Nanobody edits against a DUF4251 domain-containing protein from Flavobacteriales

The surface this nanobody covers is a patch of the target's beta strands, rich in aromatic side chains and bordered by loops and short helical stretches. Every structure and binding outcome here comes from computation, and none from experiment.

Target sequence: MKFYITILLVTCAIFFSKLQAQQKDLSQEMLVKFQISDGTFNGVDITPTLIEQNAYLVIYQTIGSKTLYMANFWNKNNTQSYGKIYAMEKEHIVASDENYEADLFHFQWSYSNTYDTKKGTAKVELLKVYKPQGVYFKMTIIPEDLDVLVYRGFMEGSLDLTIYDRKN

Starting nanobody: QVQLVESGGGLVQPGGSLRLSCAASRSLLDFDIVGWYRQAPGKERESVASHLSSGSTQYADSVKGRFTISRDNAKNTVYLQMNSLKPEDTAVYYCTTTRLMSLRSSWGQGTQVTVSS

The predicted pose of the binder on its target:
């Protein structure tokens, strides 16, 4: 009796491990993390709330997909907005005496909220600034109702848009 | 969904005071920001005073020291005490609530404040 139970548990563990390996092929890959240091909403400084929530964003893709996604996490309340990025455009800003080198991205974000199941679209402007201390960002998110959310902070990881450019 | 009803507007002489009230149809604890905006004719809407769920309050520079935002969570009511009123404070004042992760605000119908001799 116990011998057969032991063999069954070992067999299940091996099968389970192989199943987890297959699911890793279908997992999401984080391309860049946006560490938020401060922000505003419609001109109101929301930095205390962002700090309390340990808020951040990521851009990611599913393995085997060329589609880019963005998610915004508020960890204290375990809430998130997530969805597809599309219509991406990029402009490079050359460094000068008055400006750091930067990349300016404009894209649209089709999002869903996990906590109220509502959906929407927003225009997003992402300014990626190359400073000696690291890569900084300013992200402006404008939903259809013209509310304006601004995040600022720094970026970790690679925002490689060649995948987006290669597709139709 | 939240319904917001402002009251307390009116005509007041320069240097006078008004207290605006905003009754909400649900708990103010559901929102990240509750506050007041104003819009004068021909001008863009501006934030006047805000109360964040963190406990922080914020004011436009033009009203600091004269206006005070407060709230009564038990009554689901937000207040704006407006002292030392000036003609440039003349506007429609709107109560707002915001859930930041919804990326949207809810707005009341507005109440007119007129500061005039």
């Amino acid at each position: 009796m116990k011998f057969y139970i032991t063999i069954l548990l070992v067999t299940c563990a091996i099968f389970f491990s192989k199943l987890q390996a297959q699911q890793k092929d279908l997992s999401q890959e984080m391309l860049v993390k946006f560490q938020i240091s401060d922000g505003t909403f419609n001109g109101v400084d929301i930095t205390p709330t962002l700090i309390e929530q340990n808020a951040y964003l990521v851009i990611y893709q599913t393995i085997g997909s060329k589609t880019l996604y963005m998610a915004n996490f508020w960890n204290k309340n375990n809430t998130q907005s997530y969805g597809k990025i599309y219509a991406m455009e990029k402009e490079h800003i050359v460094a000068s005496d008055e400006n750091y080198e930067a990349d300016l991205f404009h894209f649209q974000w089709s999002y869903s909220n996990t906590y109220d199941t509502k959906k929407g679209t927003a225009k997003v402007e992402l300014l990626k600034v190359y400073k000696p201390q690291g890569v900084y960002f300013k992200m402006t998110i404008i939903p259809e109702d013209l509310d304006v959310l601004v995040y600022r902070g720094f970026m970790e990881g690679s925002l490689d848009l060649t995948i987006y450019d290669r597709k139709n | 969904q939240v319904q917001l009803v402002e009251s307390g507007g009116g005509l007041v002489q320069p240097g006078g005071s008004l207290r605006l009230s905003c009754a909400a149809s649900r708990s103010l604890l559901d929102f990240d920001i509750v506050g007041w905006y104003r819009q004068a004719p021909g001008k863009e809407r501006e934030s006047v005073a805000s109360h964040l769920s963190s406990g922080s309050t914020q004011y436009a520079d033009s009203v600091k020291g004269r206006f005070t935002i407060s709230r009564d969570n038990a009554k689901n009511t937000v207040y704006l005490q407006m002292n030392s009123l000036k003609p440039e404070d003349t506007a429609v004042y709107y109560c707002t609530t915001t859930r930041l992760m919804s990326l949207r605000s809810s707005w009341g119908q507005g109440t007119q404040v007129t500061v005039s001799s």

Residues are numbered sequentially along each chain, without an antibody numbering scheme. Every edit is in the binder, and each mutant is compared with the parent sequence, meaning the best design so far.

Is L103→Y in CDR3 bad news for predicted binding? No, it's good news, and this mutant becomes the parent sequence. Leucine rests against the target's Y111 and P143. Tyrosine keeps both, extends to N72, S81, W109 and L149, and hydrogen-bonds to N72. The larger ring probably fills this mostly hydrophobic pocket better while offering its hydroxyl to a polar partner.

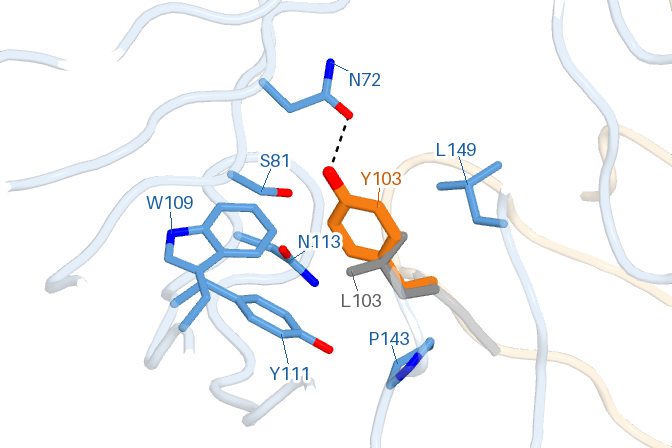
Binder edit L103→Y among target N72, S81, W109, Y111, P143 and L149, with the old side chain gray, the new one orange and target residues blue. Here and below, any dashes link polar atoms that lie close in one sampled model; the description keeps to bonds found in a majority of the models.

Does predicted binding go up, down or stay flat after Q58→R in CDR2 with S102→G in CDR3? Down, by a lot. Arginine trades glutamine's hydrogen bond to the backbone of target D45 for a salt bridge with that residue, while glycine gives up serine's hydrogen bond to target D116. Glycine may also loosen the loop, but either edit could be responsible.

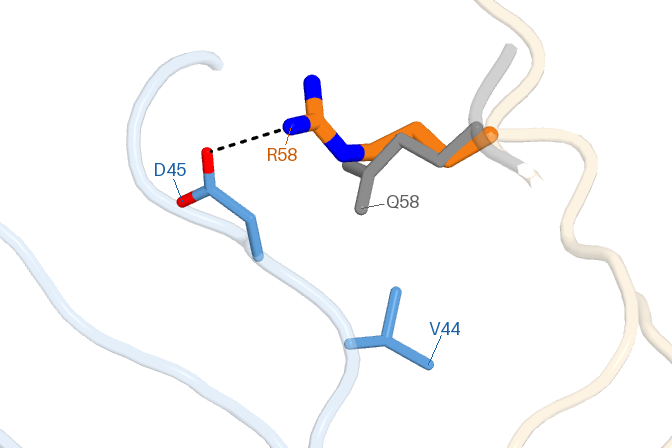
Binder edit Q58→R beside target V44 and D45.

Is binding expected to be lost with Y103→G? Yes, it declines steeply, and the binder can no longer be placed reliably on the target. Glycine has no side chain to fill the pocket at target W109, Y111 and L149 or to bond with N72, which suggests that tyrosine serves as an anchor.

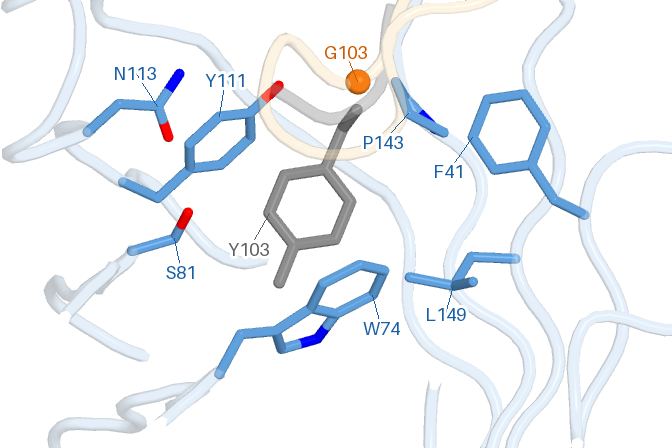
Binder edit Y103→G near target S81, Y111, P143 and L149.

Relative to the parent sequence, is the CDR3 mutant T98→M predicted to bind more tightly or more loosely? More loosely. Both side chains touch target F41, but with methionine the binder's I33 loses F41, L100 loses target T49 and M101 loses target N77. The longer chain may nudge its neighbors out of place.

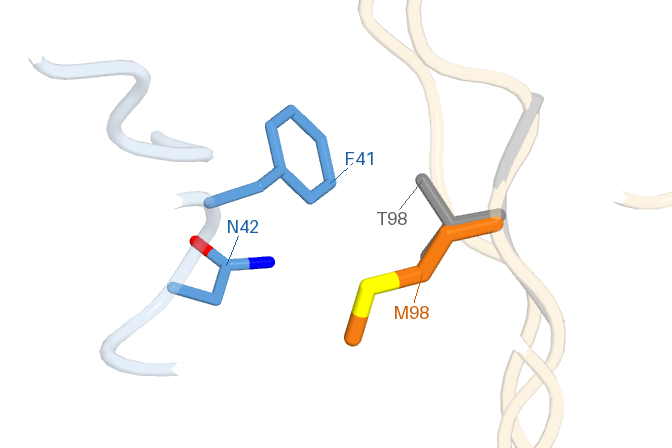
Binder edit T98→M beside target F41 and N42.

Is I33→T in CDR1, together with S102→W, bad news for modelled binding? Yes, very bad, and no dependable arrangement of the complex emerges. Isoleucine lies against the target's hydrophobic F41, V44 and I46, which smaller, polar threonine may cover poorly. Bulky tryptophan replaces the serine that bonds to target D116. The two effects cannot be separated.

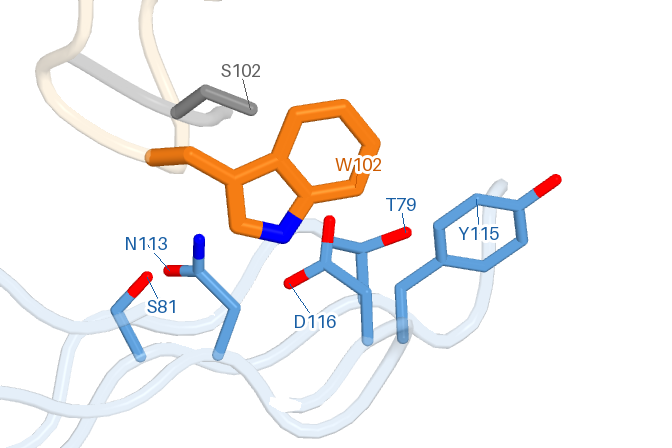
Binder edit S102→W near target N113, Y115 and D116.

Up, down or flat: where does predicted binding go after S56→H in CDR2? Flat, so the parent sequence stays. Serine has no lasting contact with the target, whereas histidine reaches P48 in a target helix. This added touch is apparently too peripheral to matter.

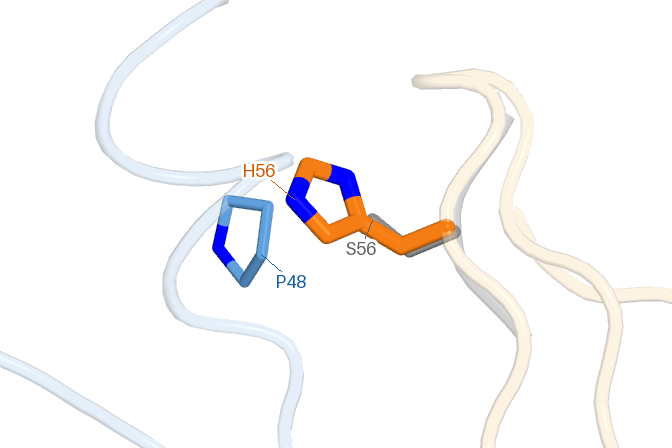
Binder edit S56→H beside target P48.

Is predicted binding lost with S50→K and S54→L, both in CDR2? Yes, it falls sharply, leaving the binder's position uncertain. In the parent sequence, S50 sits against target V44, and S54 only grazes target P48 and E52. A long, charged lysine may fit badly against valine, though leucine could also be at fault.

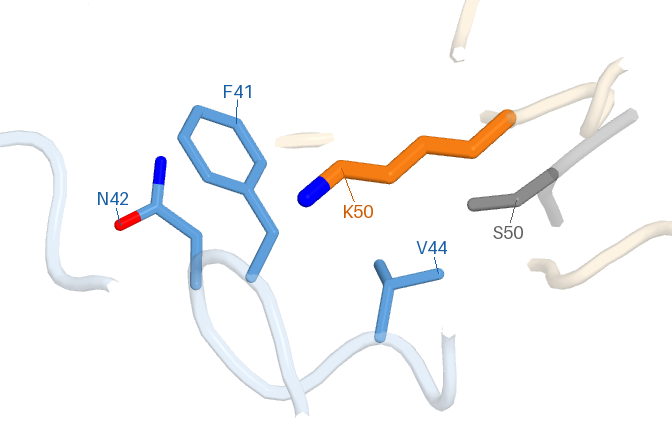
Binder edit S50→K near target F41, N42 and V44.

Is the Y103→H mutant computed to be a tighter or a looser binder than the parent sequence? Looser. Histidine touches target W74 and hydrogen-bonds to Y115, abandoning tyrosine's pocket contacts and its bond to N72. A smaller, more polar ring seems a poor substitute in this pocket.

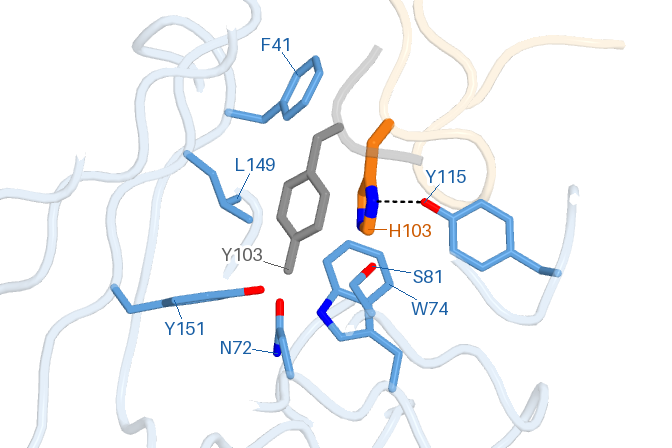
Binder edit Y103→H near target N72, W74, Y115 and L149.

Are S56→T in CDR2 and M101→Q in CDR3 bad news for predicted binding? No, they are good news, and both enter the parent sequence. Threonine merely brushes target P48. Glutamine keeps methionine's contacts with target W74, N77 and Y115 and its backbone bond to S81, and adds hydrogen bonds to N77 and T79. An amide of similar length plausibly suits this partly polar spot, but neither edit is tested alone.

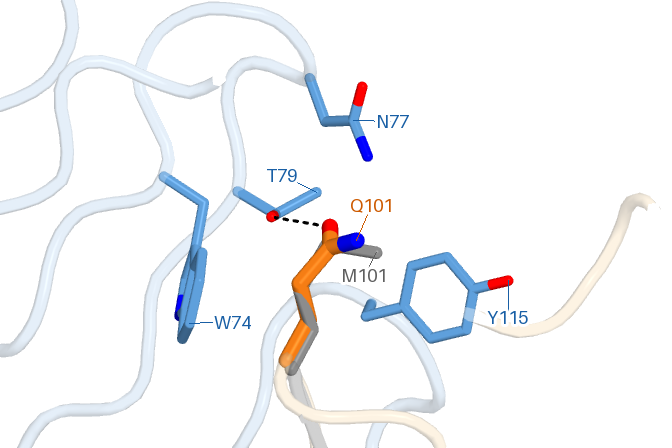
Binder edit M101→Q among target W74, N77, T79 and Y115.

After S105→K in CDR3, is expected binding up, down or flat? Far down. Serine lightly touches target F41, N42 and D147, and lysine forms a salt bridge with D147. However, the binder's framework residue Y37 loses its hold on target N42, including a hydrogen bond to the backbone, and binder S50 leaves target V44. Accommodating lysine appears to cost more than the charge pair returns.

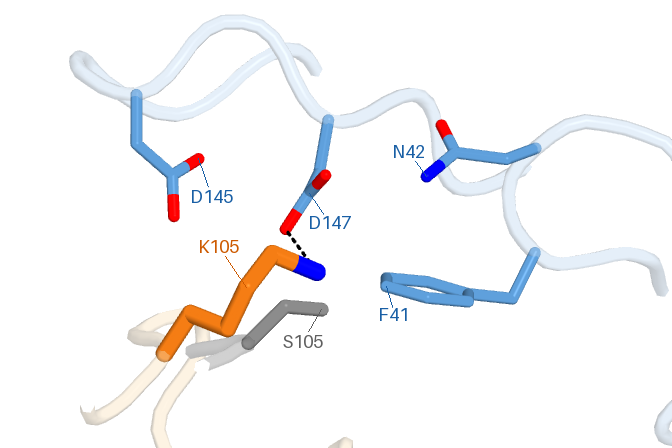
Binder edit S105→K near target F41, N42, D145 and D147.

Is modelled binding lost when L100→W in CDR3 accompanies S105→K? Yes, it drops heavily, and the complex has no trustworthy geometry. Leucine nestles among target F41, I46, T49 and W74, where tryptophan may be too large. Since the lysine is already very damaging alone, tryptophan's own effect remains unknown.

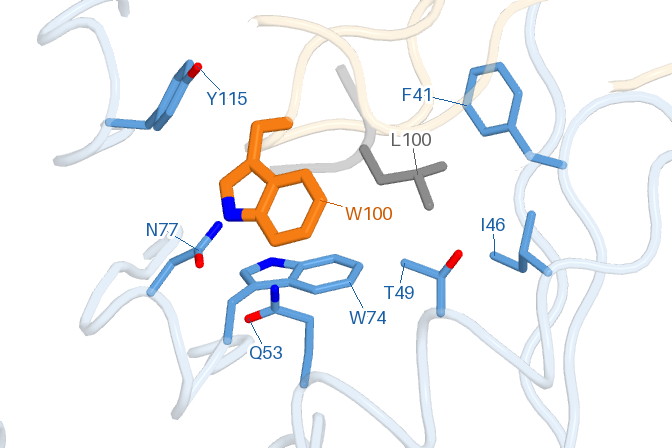
Binder edit L100→W, laid onto the earlier design's pose, among target F41, I46, T49 and W74.

Does R99→N in CDR3 make a tighter or a looser binder in the prediction? Neither; it roughly matches the parent sequence and is not kept. Arginine leans on Y115 in a target loop, and asparagine preserves that contact while adding a hydrogen bond to it. Arginine's charge seems dispensable.

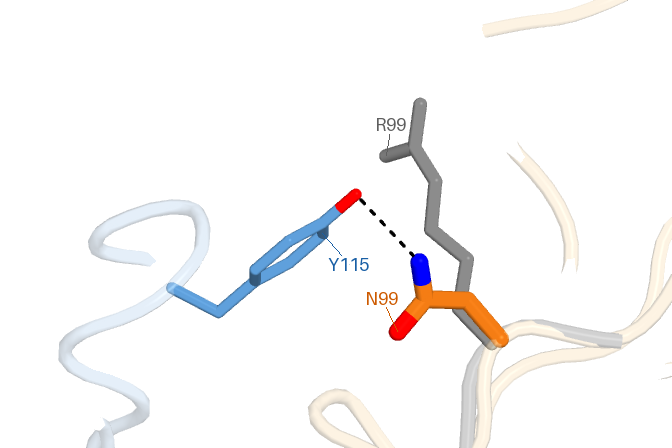
Binder edit R99→N beside target Y115.

Is Y103→F with S105→N bad news for computed binding? Yes, the decline is large. Lacking the hydroxyl, phenylalanine loses the bond to target N72 and shifts from S81, W109 and Y111 toward F41 and W74, retaining L149. Asparagine, like serine, only skims target F41, N42 and D147. The contacts point toward the missing hydroxyl, though the second edit prevents a firm verdict.

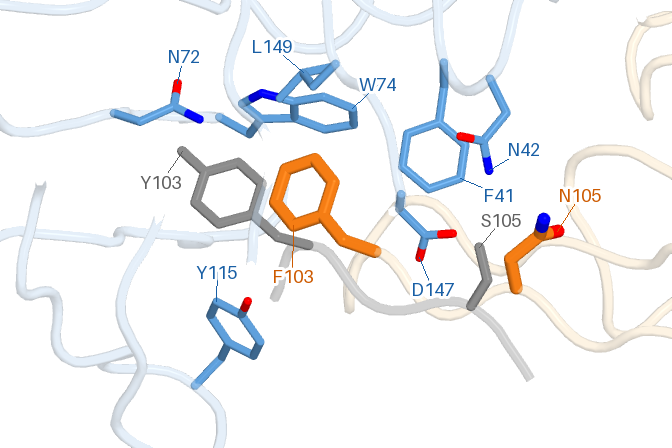
Binder edits Y103→F and S105→N near target F41, N42, N72, W74, D147 and L149.

Is predicted binding up, down or flat after S54→V in CDR2? Up, and this mutant becomes the parent sequence. Where serine hardly reaches target P48 and E52, valine settles against P48, T49 and E52. Its compact, nonpolar side chain probably fits this helix face more snugly.

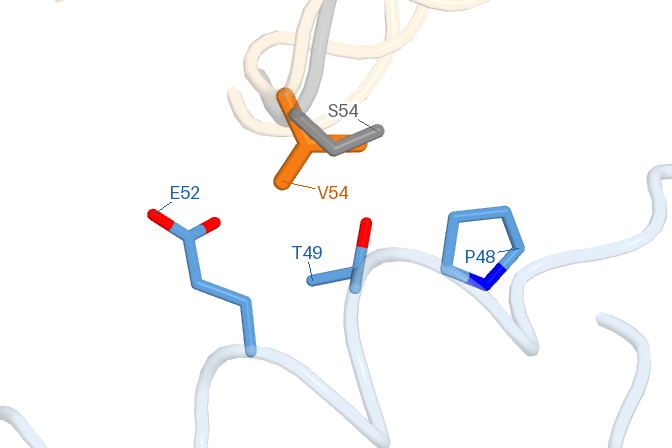
Binder edit S54→V against target P48, T49 and E52.

Is binding predicted to be lost with S53→K in CDR2 and T98→I in CDR3? No, it's preserved, though without a gain the pair is not kept. Neither serine nor lysine at 53 engages the target consistently. Isoleucine touches target F41 as threonine does, while binder I33 and S105 lose F41 and S105 gains a backbone hydrogen bond to target D147.

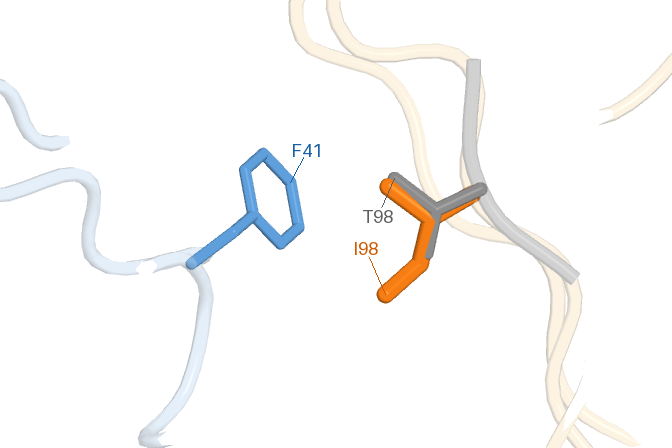
Binder edit T98→I beside target F41.

With T98→I alone, is the modelled binder tighter or looser? Neither, so threonine stays. The same contacts shift around target F41 and D147, implying that lysine at 53 contributes little. Isoleucine is branched near the backbone like threonine, which may explain why it is tolerated where methionine is not.

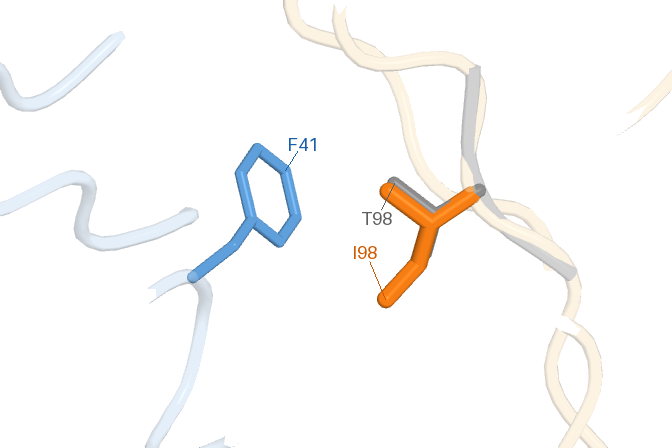
Binder edit T98→I, made on its own, next to target F41.

Is R99→N bad news for predicted binding now that the parent sequence carries V54? No, it's neither good nor bad, and arginine stays. Asparagine again keeps the contact with target Y115 and adds a hydrogen bond, and the contacts do not explain why that bond brings no benefit.

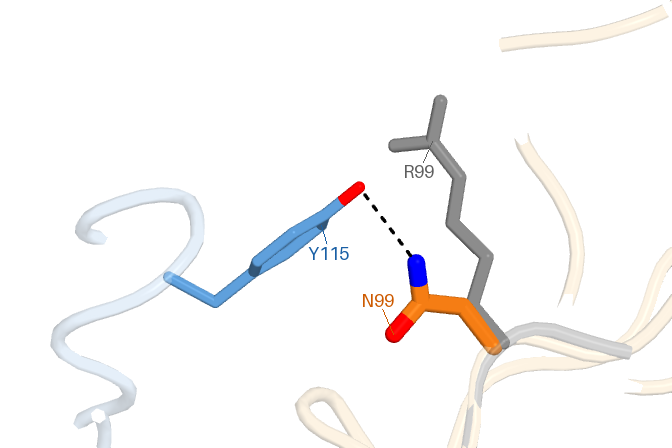
Binder edit R99→N next to target Y115.

The best design overall carries S54→V, S56→T, M101→Q and L103→Y. It is predicted to bind far better than the start, with a confidently modelled interface.

Final nanobody: QVQLVESGGGLVQPGGSLRLSCAASRSLLDFDIVGWYRQAPGKERESVASHLSVGTTQYADSVKGRFTISRDNAKNTVYLQMNSLKPEDTAVYYCTTTRLQSYRSSWGQGTQVTVSS

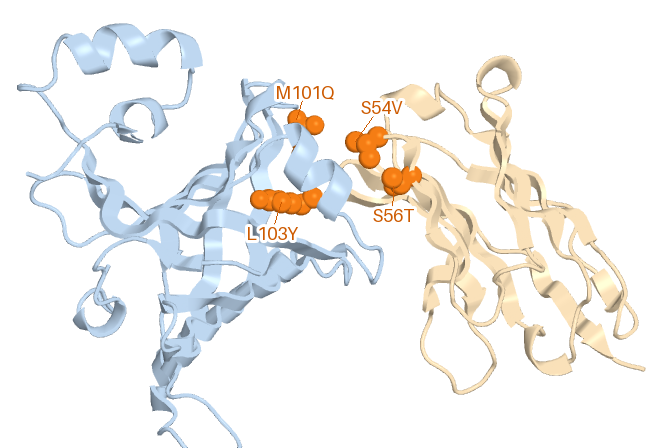
The whole final complex, with the target pale blue, the binder pale orange and side chains that differ from the start as orange spheres.

The predictions favor a binder anchored through CDR3. Position 103 does best with tyrosine, whose ring lies against target W109, Y111, P143 and L149 while its hydroxyl can reach N72. Beside it, the best design has hydrophobic L100 against target F41, I46 and W74, an amide at 101 bonding to target N77 and T79, and a small polar S102 bonding to target D116, although none of these is varied alone. Position 98 favors a branched side chain against target F41.

In CDR2, the predictions favor compact, nonpolar valine at 54 against the target helix at P48, T49 and E52. Binder I33, Y37, S50 and Q58 cover the target stretch from F41 to D45 and look worth preserving. Positions 53, 56 and 99 tolerate the changes tried.

The predictions disfavor glycine or histidine at 103, methionine at 98 and lysine at 105. They also advise against chasing salt bridges to target D45 or D147 at the expense of existing contacts, since the mutants that form them fare much worse.